Shaping a nanobody against a bacterial acyl carrier protein

The starting design is a 114-residue nanobody that rests its CDR1 and CDR2 loops against a largely helical surface of a bacterial acyl carrier protein. All structures and binding effects here are computed, not measured. Residues are numbered sequentially along each chain, without an antibody numbering scheme.

Target sequence: MSTSDTVRSILVSKVYVEVPINEMDDDAGLRDDFGVDSLGFVELRAQLEDTFGIEIEDDDFNADNFSTIANIVGYVDRVKNGDAVGAPSTAQNT

Starting nanobody: QVQLVESGGGLVQVGGSLRLSCVVSGSNVRLLIIGWYRQAPGKRREMVADILLDWGTDYAGSVKGRFTISRDNAKKTSYLQMNNVKPEDTGVYYCRLISRGEYWGQGTQVTVSS

Predicted complex (target, then binder):
Amino acid sequence: MSTSDTVRSILVSKVYVEVPINEMDDDAGLRDDFGVDSLGFVELRAQLEDTFGIEIEDDDFNADNFSTIANIVGYVDRVKNGDAVGAPSTAQNT
Amino acid sequence: QVQLVESGGGLVQVGGSLRLSCVVSGSNVRLLIIGWYRQAPGKRREMVADILLDWGTDYAGSVKGRFTISRDNAKKTSYLQMNNVKPEDTGVYYCRLISRGEYWGQGTQVTVSS
């Protein structure tokens, strides 16, 4: 099961997005197009952490990483692989 | 211990503006979701707006375009800017914090008069 398939399953079964999995555009906005609210995003983070065995810090819990399915998948894959690019911070730019 | 103190409530004329503040106090408190709820007499407490960290905002449909929620992390404060207020905006406004637990302020009264 791909990261994308797993994220979609979480959105339906744990966050209760009403859009069918096969109609979820990877680039659609979770808030604006799928109706995920603030509590839904917090639940999503917790489910990603539990399912993928990762820790998502507040600095990574942001619009760049959480706006779309594609953004979440990219973030999760980078973190799972221990990619330094997948966890960049302002400290790396100084 | 975590405490939330609302301020800025009062009397405001229809079409006017008012800014509410919620100051969060307590050591090591994580300001995950700060929100504003309101309750008119005889009605259920309803969500008005909330903000997730520094990026995710939600608004009730009845206030969208008129109210703006914001936060100042340095001051541990959330603001609710209420513009173009209507009589149905009258009520007690409560600050809500979701952190490791759920916390509520004691509320501030907003009264919209004609």
């Amino acid at each position: 099961m791909s990261t994308s398939d797993t994220v979609r399953s979480i959105l339906v079964s744990k966050v209760y997005v009403e859009v069918p999995i096969n109609e979820m555009d990877d680039d659609a906005g979770l808030r604006d197009d799928f109706g995920v609210d603030s509590l839904g995003f917090v639940e999503l983070r917790a489910q990603l952490e539990d399912t993928f065995g990762i820790e998502i810090e507040d600095d990574d819990f942001n619009a760049d990483n959480f706006s779309t399915i594609a953004n979440i998948v990219g973030y999760v894959d980078r973190v799972k692989n221990g990619d330094a690019v997948g966890a960049p911070s302002t400290a790396q730019n100084t | 211990q975590v405490q939330l103190v609302e301020s800025g409530g009062g009397l405001v004329q229809v079409g006017g503006s008012l800014r509410l503040s919620c100051v969060v106090s307590g050591s090591n408190v994580r300001l995950l979701i700060i929100g504003w709820y309101r309750q008119a007499p005889g009605k259920r407490r309803e969500m008005v707006a909330d903000i997730l960290l520094d990026w995710g905002t939600d608004y009730a449909g009845s206030v969208k375009g008129r109210f703006t929620i914001s936060r100042d992390n340095a001051k541990k404060t959330s603001y609710l800017q209420m513009n173009n207020v209507k009589p149905e905006d009258t009520g007690v406004y409560y600050c809500r914090l979701i952190s490791r637990g759920e916390y509520w302020g004691q509320g501030t009264q907003v009264t919209v008069s004609s």

In CDR1, binder Leu32 and Ile33 cover target Ser38, Leu39 and Val42, while binder Arg30 pairs with target Asp58. In CDR2, binder Leu52, Leu53 and Trp55 gather around target Phe41 and Phe61. Binder Asp50, Thr57 and Asp58 add polar links to target Ser38 and Arg31. Note that each chain has its own Asp58.

We begin with L52M, at a CDR2 leucine that lies against target Ser38, Phe41 and Phe61. Carrying L52M, the binder is predicted to be greatly impaired in binding relative to the start, which remains the current lead. The variant cannot be placed on the target with confidence, so its contacts offer no explanation.

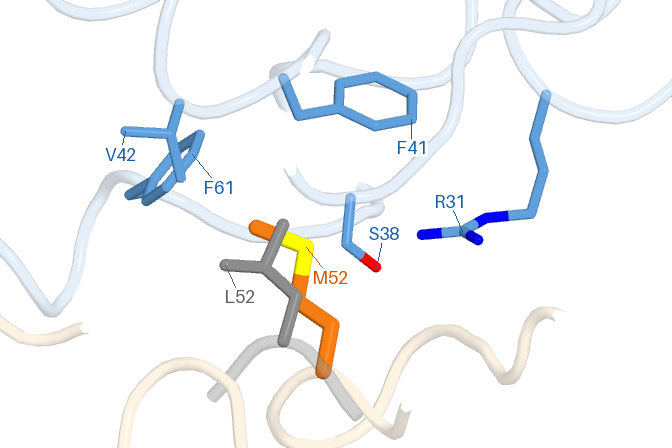
L52M near target Ser38, Phe41 and Phe61, with the old side chain in gray, the new one in orange and target residues in blue. These views use one predicted model apiece and draw its polar contacts as dashes; the description keeps to bonds found in a majority of the models.

L32I/L53M changes a CDR1 leucine touching target Val42 and a CDR2 leucine touching target Asp58 and Phe61. Swapping in this pair is expected to make a stronger binder, and the variant becomes the current lead. Met53 keeps the same partners, Ile32 only grazes the target, and binder Ile98 in CDR3 now meets target Leu39. Flexible methionine may fit its patch better, but neither mutation can be credited alone.

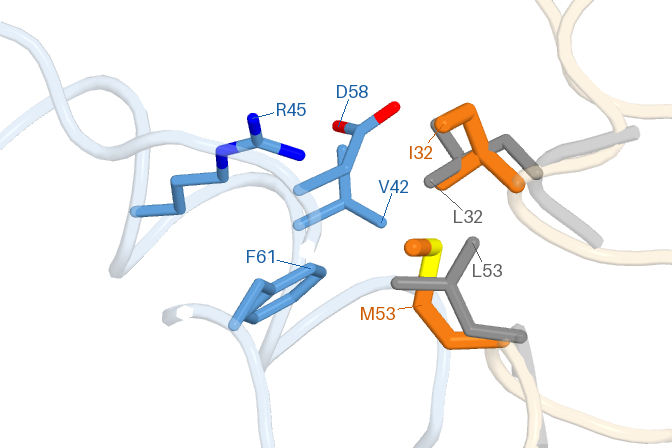
L32I/L53M with target Val42, Arg45, Asp58 and Phe61.

G56F puts an aromatic ring on a CDR2 glycine that scarcely reaches target Arg31. Think of G56F as a predicted upgrade to binding; it joins the current lead. Phe56 spreads over target Arg31, Asp37, Ser38 and Phe41. Binder Trp55 loses its hold on target Phe61, and binder Arg30 no longer sits near the like charge of target Arg45. The ring probably helps by covering surface that glycine leaves open, and both arginine and phenylalanine make good partners for an aromatic face.

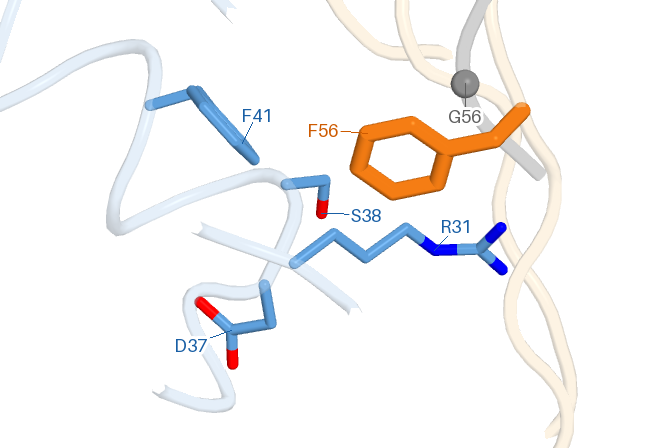
G56F with target Arg31, Asp37, Ser38 and Phe41.

M53W/I98P replaces the methionine on target Asp58 and Phe61, and a CDR3 isoleucine that now only brushes target Leu39 and Val42. In the model, this pair strongly disfavors binding, and the current lead stands. Pro98 contacts target Leu39. Trp53 lies on target Phe41, Phe61, Asn62 and Ala63, of which binder Trp55 gives up Phe41 and Asn62. The tryptophans may compete for one surface, though proline could also distort CDR3.

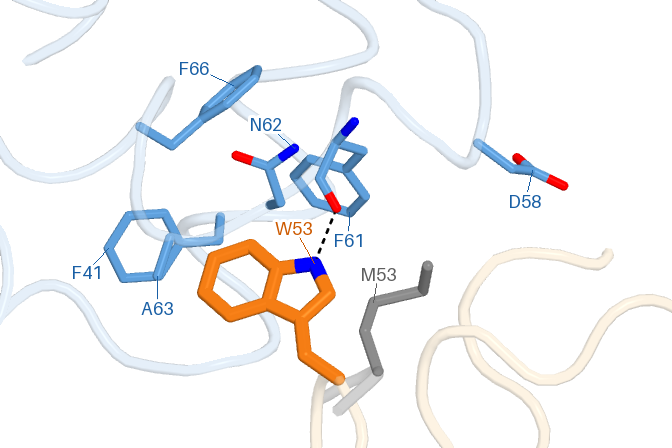
M53W with target Phe41, Asp58, Phe61, Asn62 and Ala63.

D50N/D58F removes two CDR2 charges: binder Asp50 hydrogen-bonds to target Ser38, and binder Asp58 forms a salt bridge with target Arg31. Carrying both mutations, the binder is computed to bind less well than the current lead, so neither is kept. Asn50 preserves the hydrogen bond, and Phe58 rests on target Arg31, Asp37, Ser38 and Phe41. The new packing plausibly fails to repay the lost salt bridge, although the charge at position 50 may matter too.

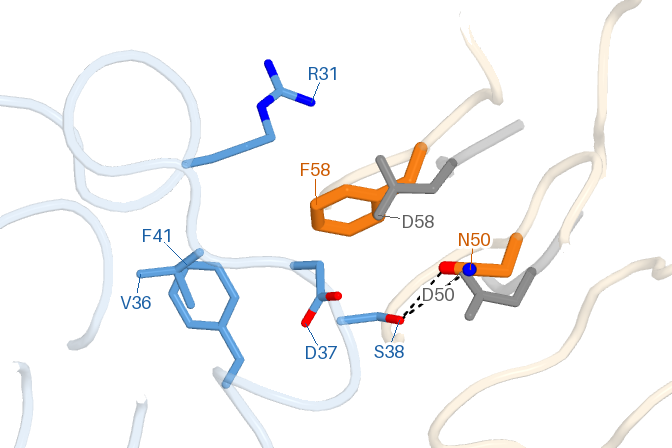
D50N/D58F with target Arg31, Asp37, Ser38 and Phe41.

I33S/F56Q makes two hydrophobic positions polar. Binder Ile33 covers target Ser38, Leu39 and Val42, and binder Phe56 covers the patch around target Arg31 and Phe41. Swapping in these mutations leaves a much weaker predicted binder, and they are dropped. Ser33 hardly reaches target Ser38, while Gln56 retains only target Arg31 and Phe41. Lost nonpolar packing at either site, or both, is the likely cause.

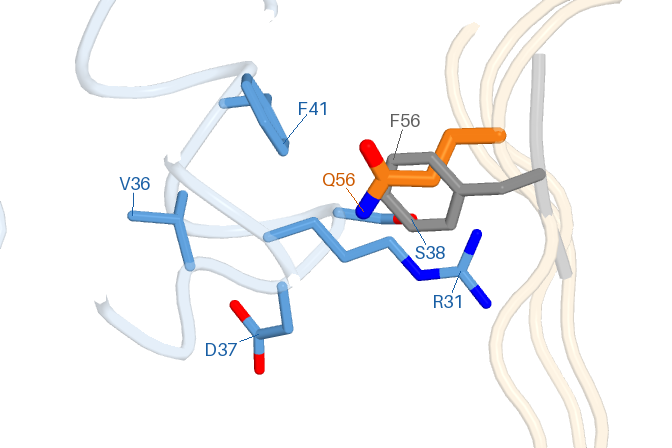
F56Q with target Arg31, Asp37, Ser38 and Phe41.

D50H alters just the CDR2 aspartate bonded to target Ser38. Think of it as a modelled downgrade from the current lead, which stays. His50 leans on target Leu39 and loses the hydrogen bond. Binder Asp58 picks up hydrogen bonds to target Ser38, apparently without compensating. This suggests that a small carboxylate, a good acceptor for a serine hydroxyl, suits position 50 better than a ring.

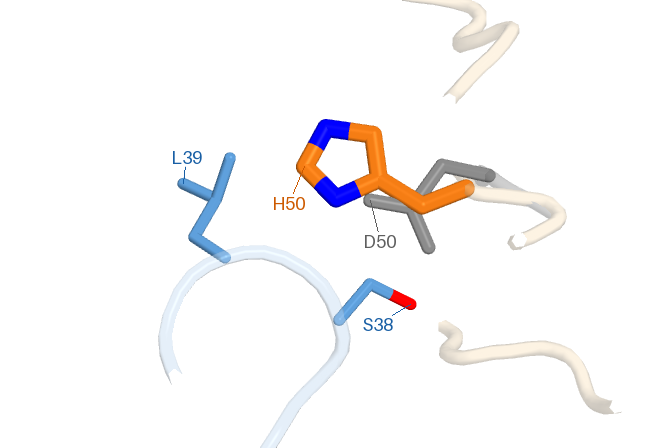
D50H with target Ser38 and Leu39.

I33S/W55L changes the isoleucine over target Ser38, Leu39 and Val42, along with the CDR2 tryptophan on target Phe41, Asn62, Ala63 and Phe66. This combination is predicted to disfavor binding heavily and is set aside. Ser33 now hydrogen-bonds to target Ser38 but leaves the nonpolar neighbors, while Leu55 gains target Phe61 and loses Ala63. Both replacements are smaller and probably bury less surface, even though they still touch the target.

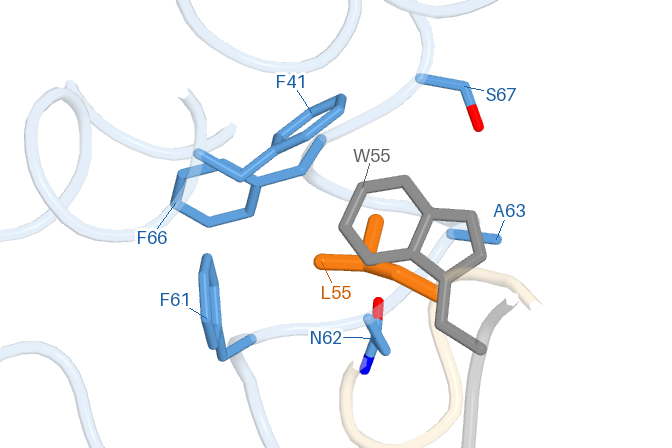
W55L with target Phe41, Phe61, Asn62, Ala63 and Phe66.

I32S/F56R replaces binder Ile32, which in the current lead touches target Phe61, and the ring lying over target Arg31, Asp37, Ser38 and Phe41. Carrying this pair, the binder is severely impaired in predicted binding, so the lead is retained. Ser32 shifts to target Val42, and Arg56 brings its positive charge beside target Arg31. The hydrogen bonds from binder Asp50 and Thr57 also vanish. Repulsion may unsettle CDR2, though the serine's share is unknown.

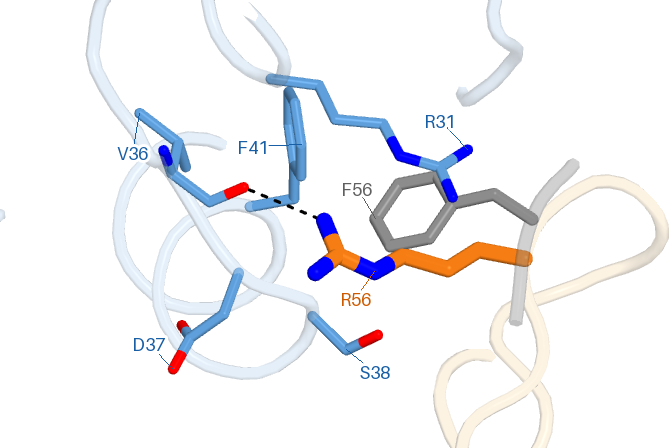
F56R with target Arg31, Asp37, Ser38 and Phe41.

D50Y/R96W introduces aromatics at the aspartate bonded to target Ser38 and at a CDR3 arginine that skims target Leu39. Swapping them in is expected to leave a far weaker binder, and neither goes forward. Trp96 settles against target Leu39, but Tyr50 makes only glancing contact with target Ser38. As with D50H, losing the hydrogen bond may contribute, and the added bulk may be hard to accommodate.

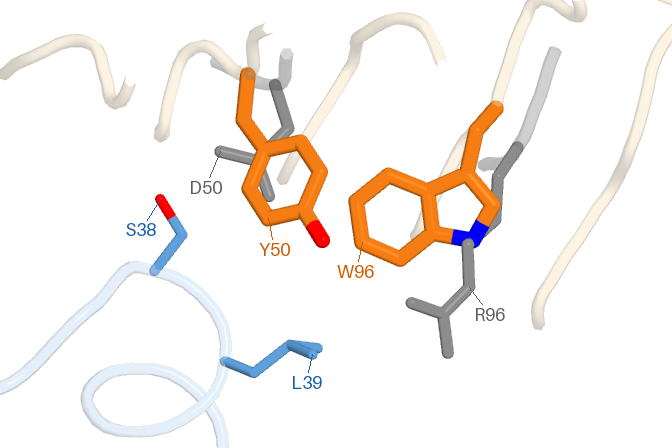
D50Y/R96W with target Ser38 and Leu39.

F56T/T57L changes adjacent CDR2 residues: the ring spanning target Arg31, Asp37, Ser38 and Phe41, and a threonine whose backbone hydrogen-bonds to that arginine. Think of the pair as a large computed downgrade; the current lead holds. Leu57 keeps the backbone bond, whereas Thr56 reaches only target Arg31. The missing ring is the likelier explanation, although this variant does not isolate it.

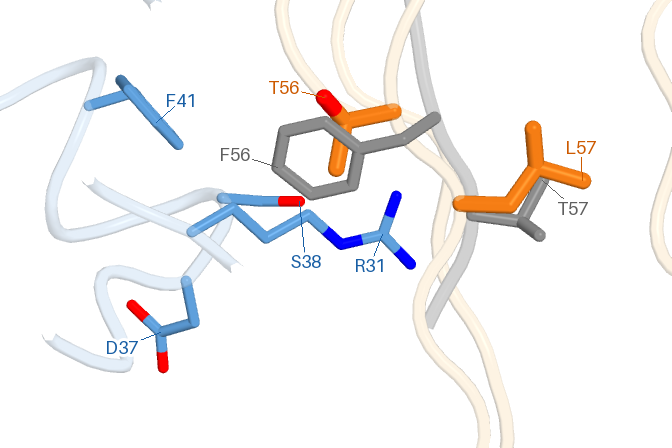
F56T/T57L with target Arg31, Asp37, Ser38 and Phe41.

R96I changes only the CDR3 arginine at the edge of target Leu39. This mutation has a roughly neutral influence on predicted binding, and the current lead keeps Arg96. Ile96 makes no lasting contact with the target, while binder Trp55 regains target Phe61. The arginine evidently contributes little to this interface.

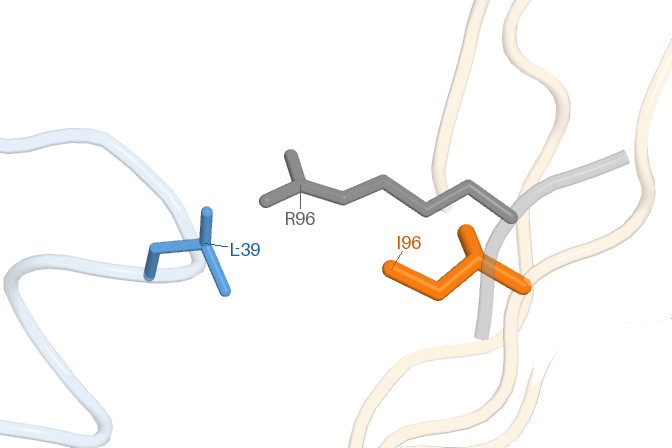
R96I with target Leu39.

I32V/I33L reshapes two CDR1 isoleucines, the first on target Phe61 and the second on target Ser38, Leu39 and Val42. Carrying these mutations, the binder is improved in modelled binding and becomes the current lead. Val32 and Leu33 touch the same residues as their predecessors, so the contacts do not explain the gain. A subtly better fit of nonpolar shapes is one possibility.

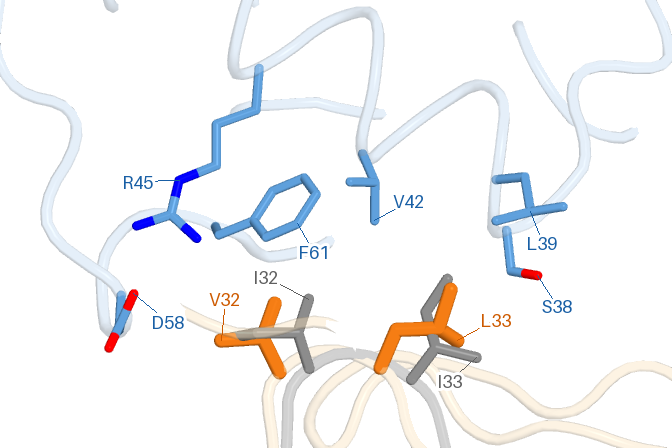
I32V/I33L with target Ser38, Leu39, Val42 and Phe61.

W55F/R96Y replaces the tryptophan now spanning target Phe41, Asn62, Ala63, Phe66 and Ser67, and the arginine near target Leu39. Swapping in the pair is predicted to leave a weaker binder, so the current lead is unchanged. Phe55 trades target Ser67 for Phe61, and Tyr96 lies against target Leu39. Together with the W55L variant, this suggests that the broad indole suits the site, though both variants carry a second mutation.

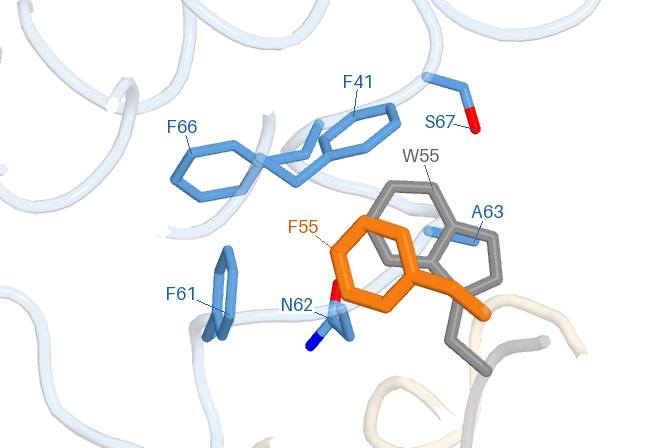
W55F with target Phe41, Phe61, Asn62, Ala63, Phe66 and Ser67.

L33F/L52F enlarges binder Leu33, on target Ser38, Leu39 and Val42, and binder Leu52, on target Ser38, Phe41 and Phe61. The double mutation sharply disfavors computed binding and is not adopted. Phe33 loses target Val42, while Phe52 keeps the leucine's partners. Rigid rings may fit poorly in spaces that leucine already fills, so greater hydrophobic bulk need not help.

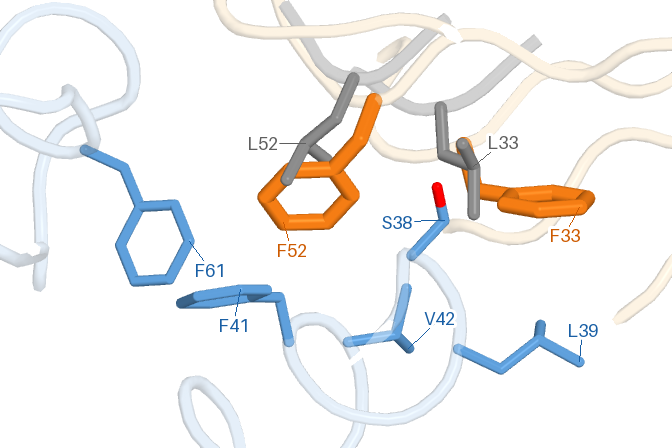
L33F/L52F with target Ser38, Leu39, Phe41, Val42 and Phe61.

F56R/T57L replaces the phenylalanine now on target Arg31, Ser38 and Phe41, and the threonine whose backbone bonds to target Arg31. Think of this as a major downgrade to predicted binding; the current lead remains. Arg56 finds a hydrogen bond to the backbone of target Val36, but again sits near positively charged target Arg31, and Leu57 loses the backbone bond. That bond survives in F56T/T57L and breaks in both F56R variants, which points toward the arginine as the disruptor.

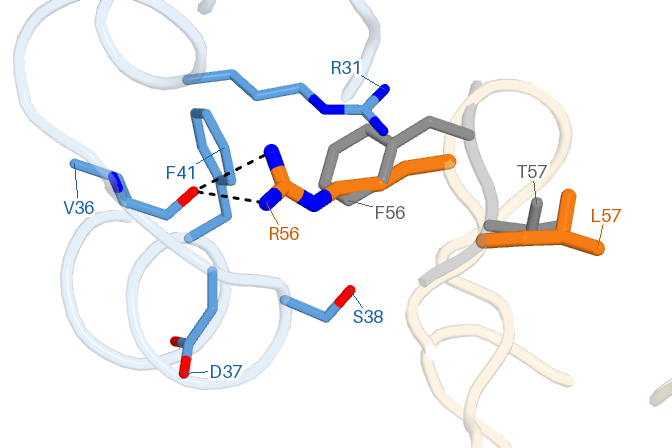
F56R/T57L with target Arg31, Val36, Asp37 and Phe41.

R30N changes a CDR1 arginine that now rests on target Asp58 and forms a salt bridge with target Asp59. Carrying R30N, the binder is essentially unchanged in expected binding, and the current lead keeps Arg30. Asn30 hydrogen-bonds to target Asp58. Either this bond substitutes for the salt bridge, or the bridge may be worth little to begin with.

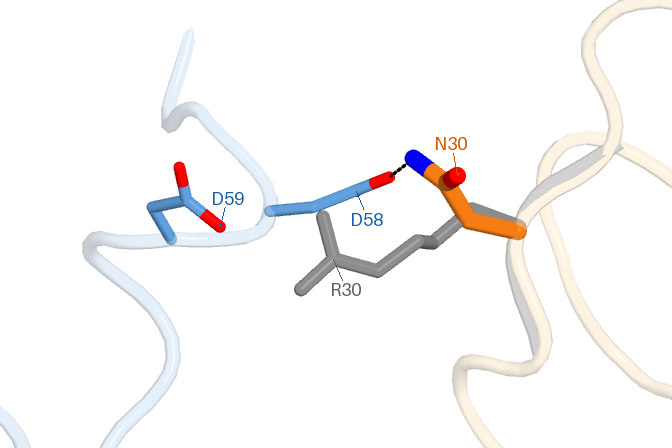
R30N with target Asp58 and Asp59.

The best design overall is the lead produced by I32V/I33L. Relative to the start it carries L32V/I33L/L53M/G56F, and it is predicted to bind far better, with a confidently modelled interface.

Final nanobody: QVQLVESGGGLVQVGGSLRLSCVVSGSNVRLVLIGWYRQAPGKRREMVADILMDWFTDYAGSVKGRFTISRDNAKKTSYLQMNNVKPEDTGVYYCRLISRGEYWGQGTQVTVSS

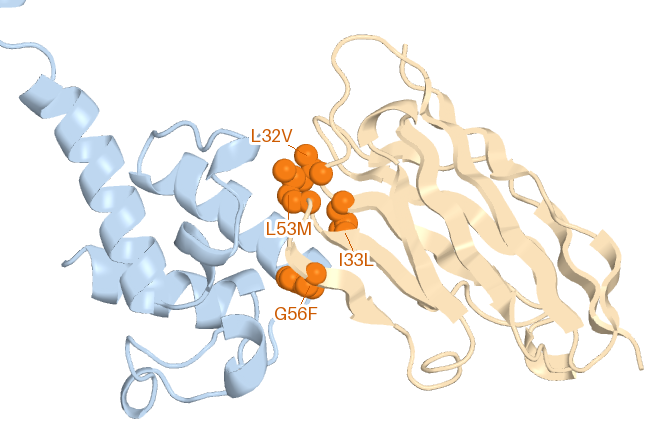
The whole final complex, with the target in pale blue, the binder in pale orange and side chains that differ from the start as orange spheres.

For this target, the predictions favor an interface carried by CDR2 with support from CDR1. They favor aliphatic side chains at binder positions 32, 33, 52 and 53: Leu33 over target Leu39 and Val42, Leu52 against target Phe41 and Phe61, and Val32 and Met53 beside target Phe61. Aromatics suit positions 55 and 56, with Trp55 reaching toward target Phe66 and Phe56 covering target Arg31 and Phe41. G56F is the only gain traced to a single mutation. Around this packing, the favored designs keep binder Asp50 bonded to target Ser38, and both binder Asp58 and the Thr57 backbone engaged with target Arg31.

Binder positions 30 and 96 tolerate at least some change. The predictions argue against methionine at 52 and histidine at 50. With less certainty, because the mutations come in pairs, they also argue against positive or polar residues at 56, serine at 32 or 33, smaller residues at 55, and aromatic rings at 33, 50, 52, 53 or 58.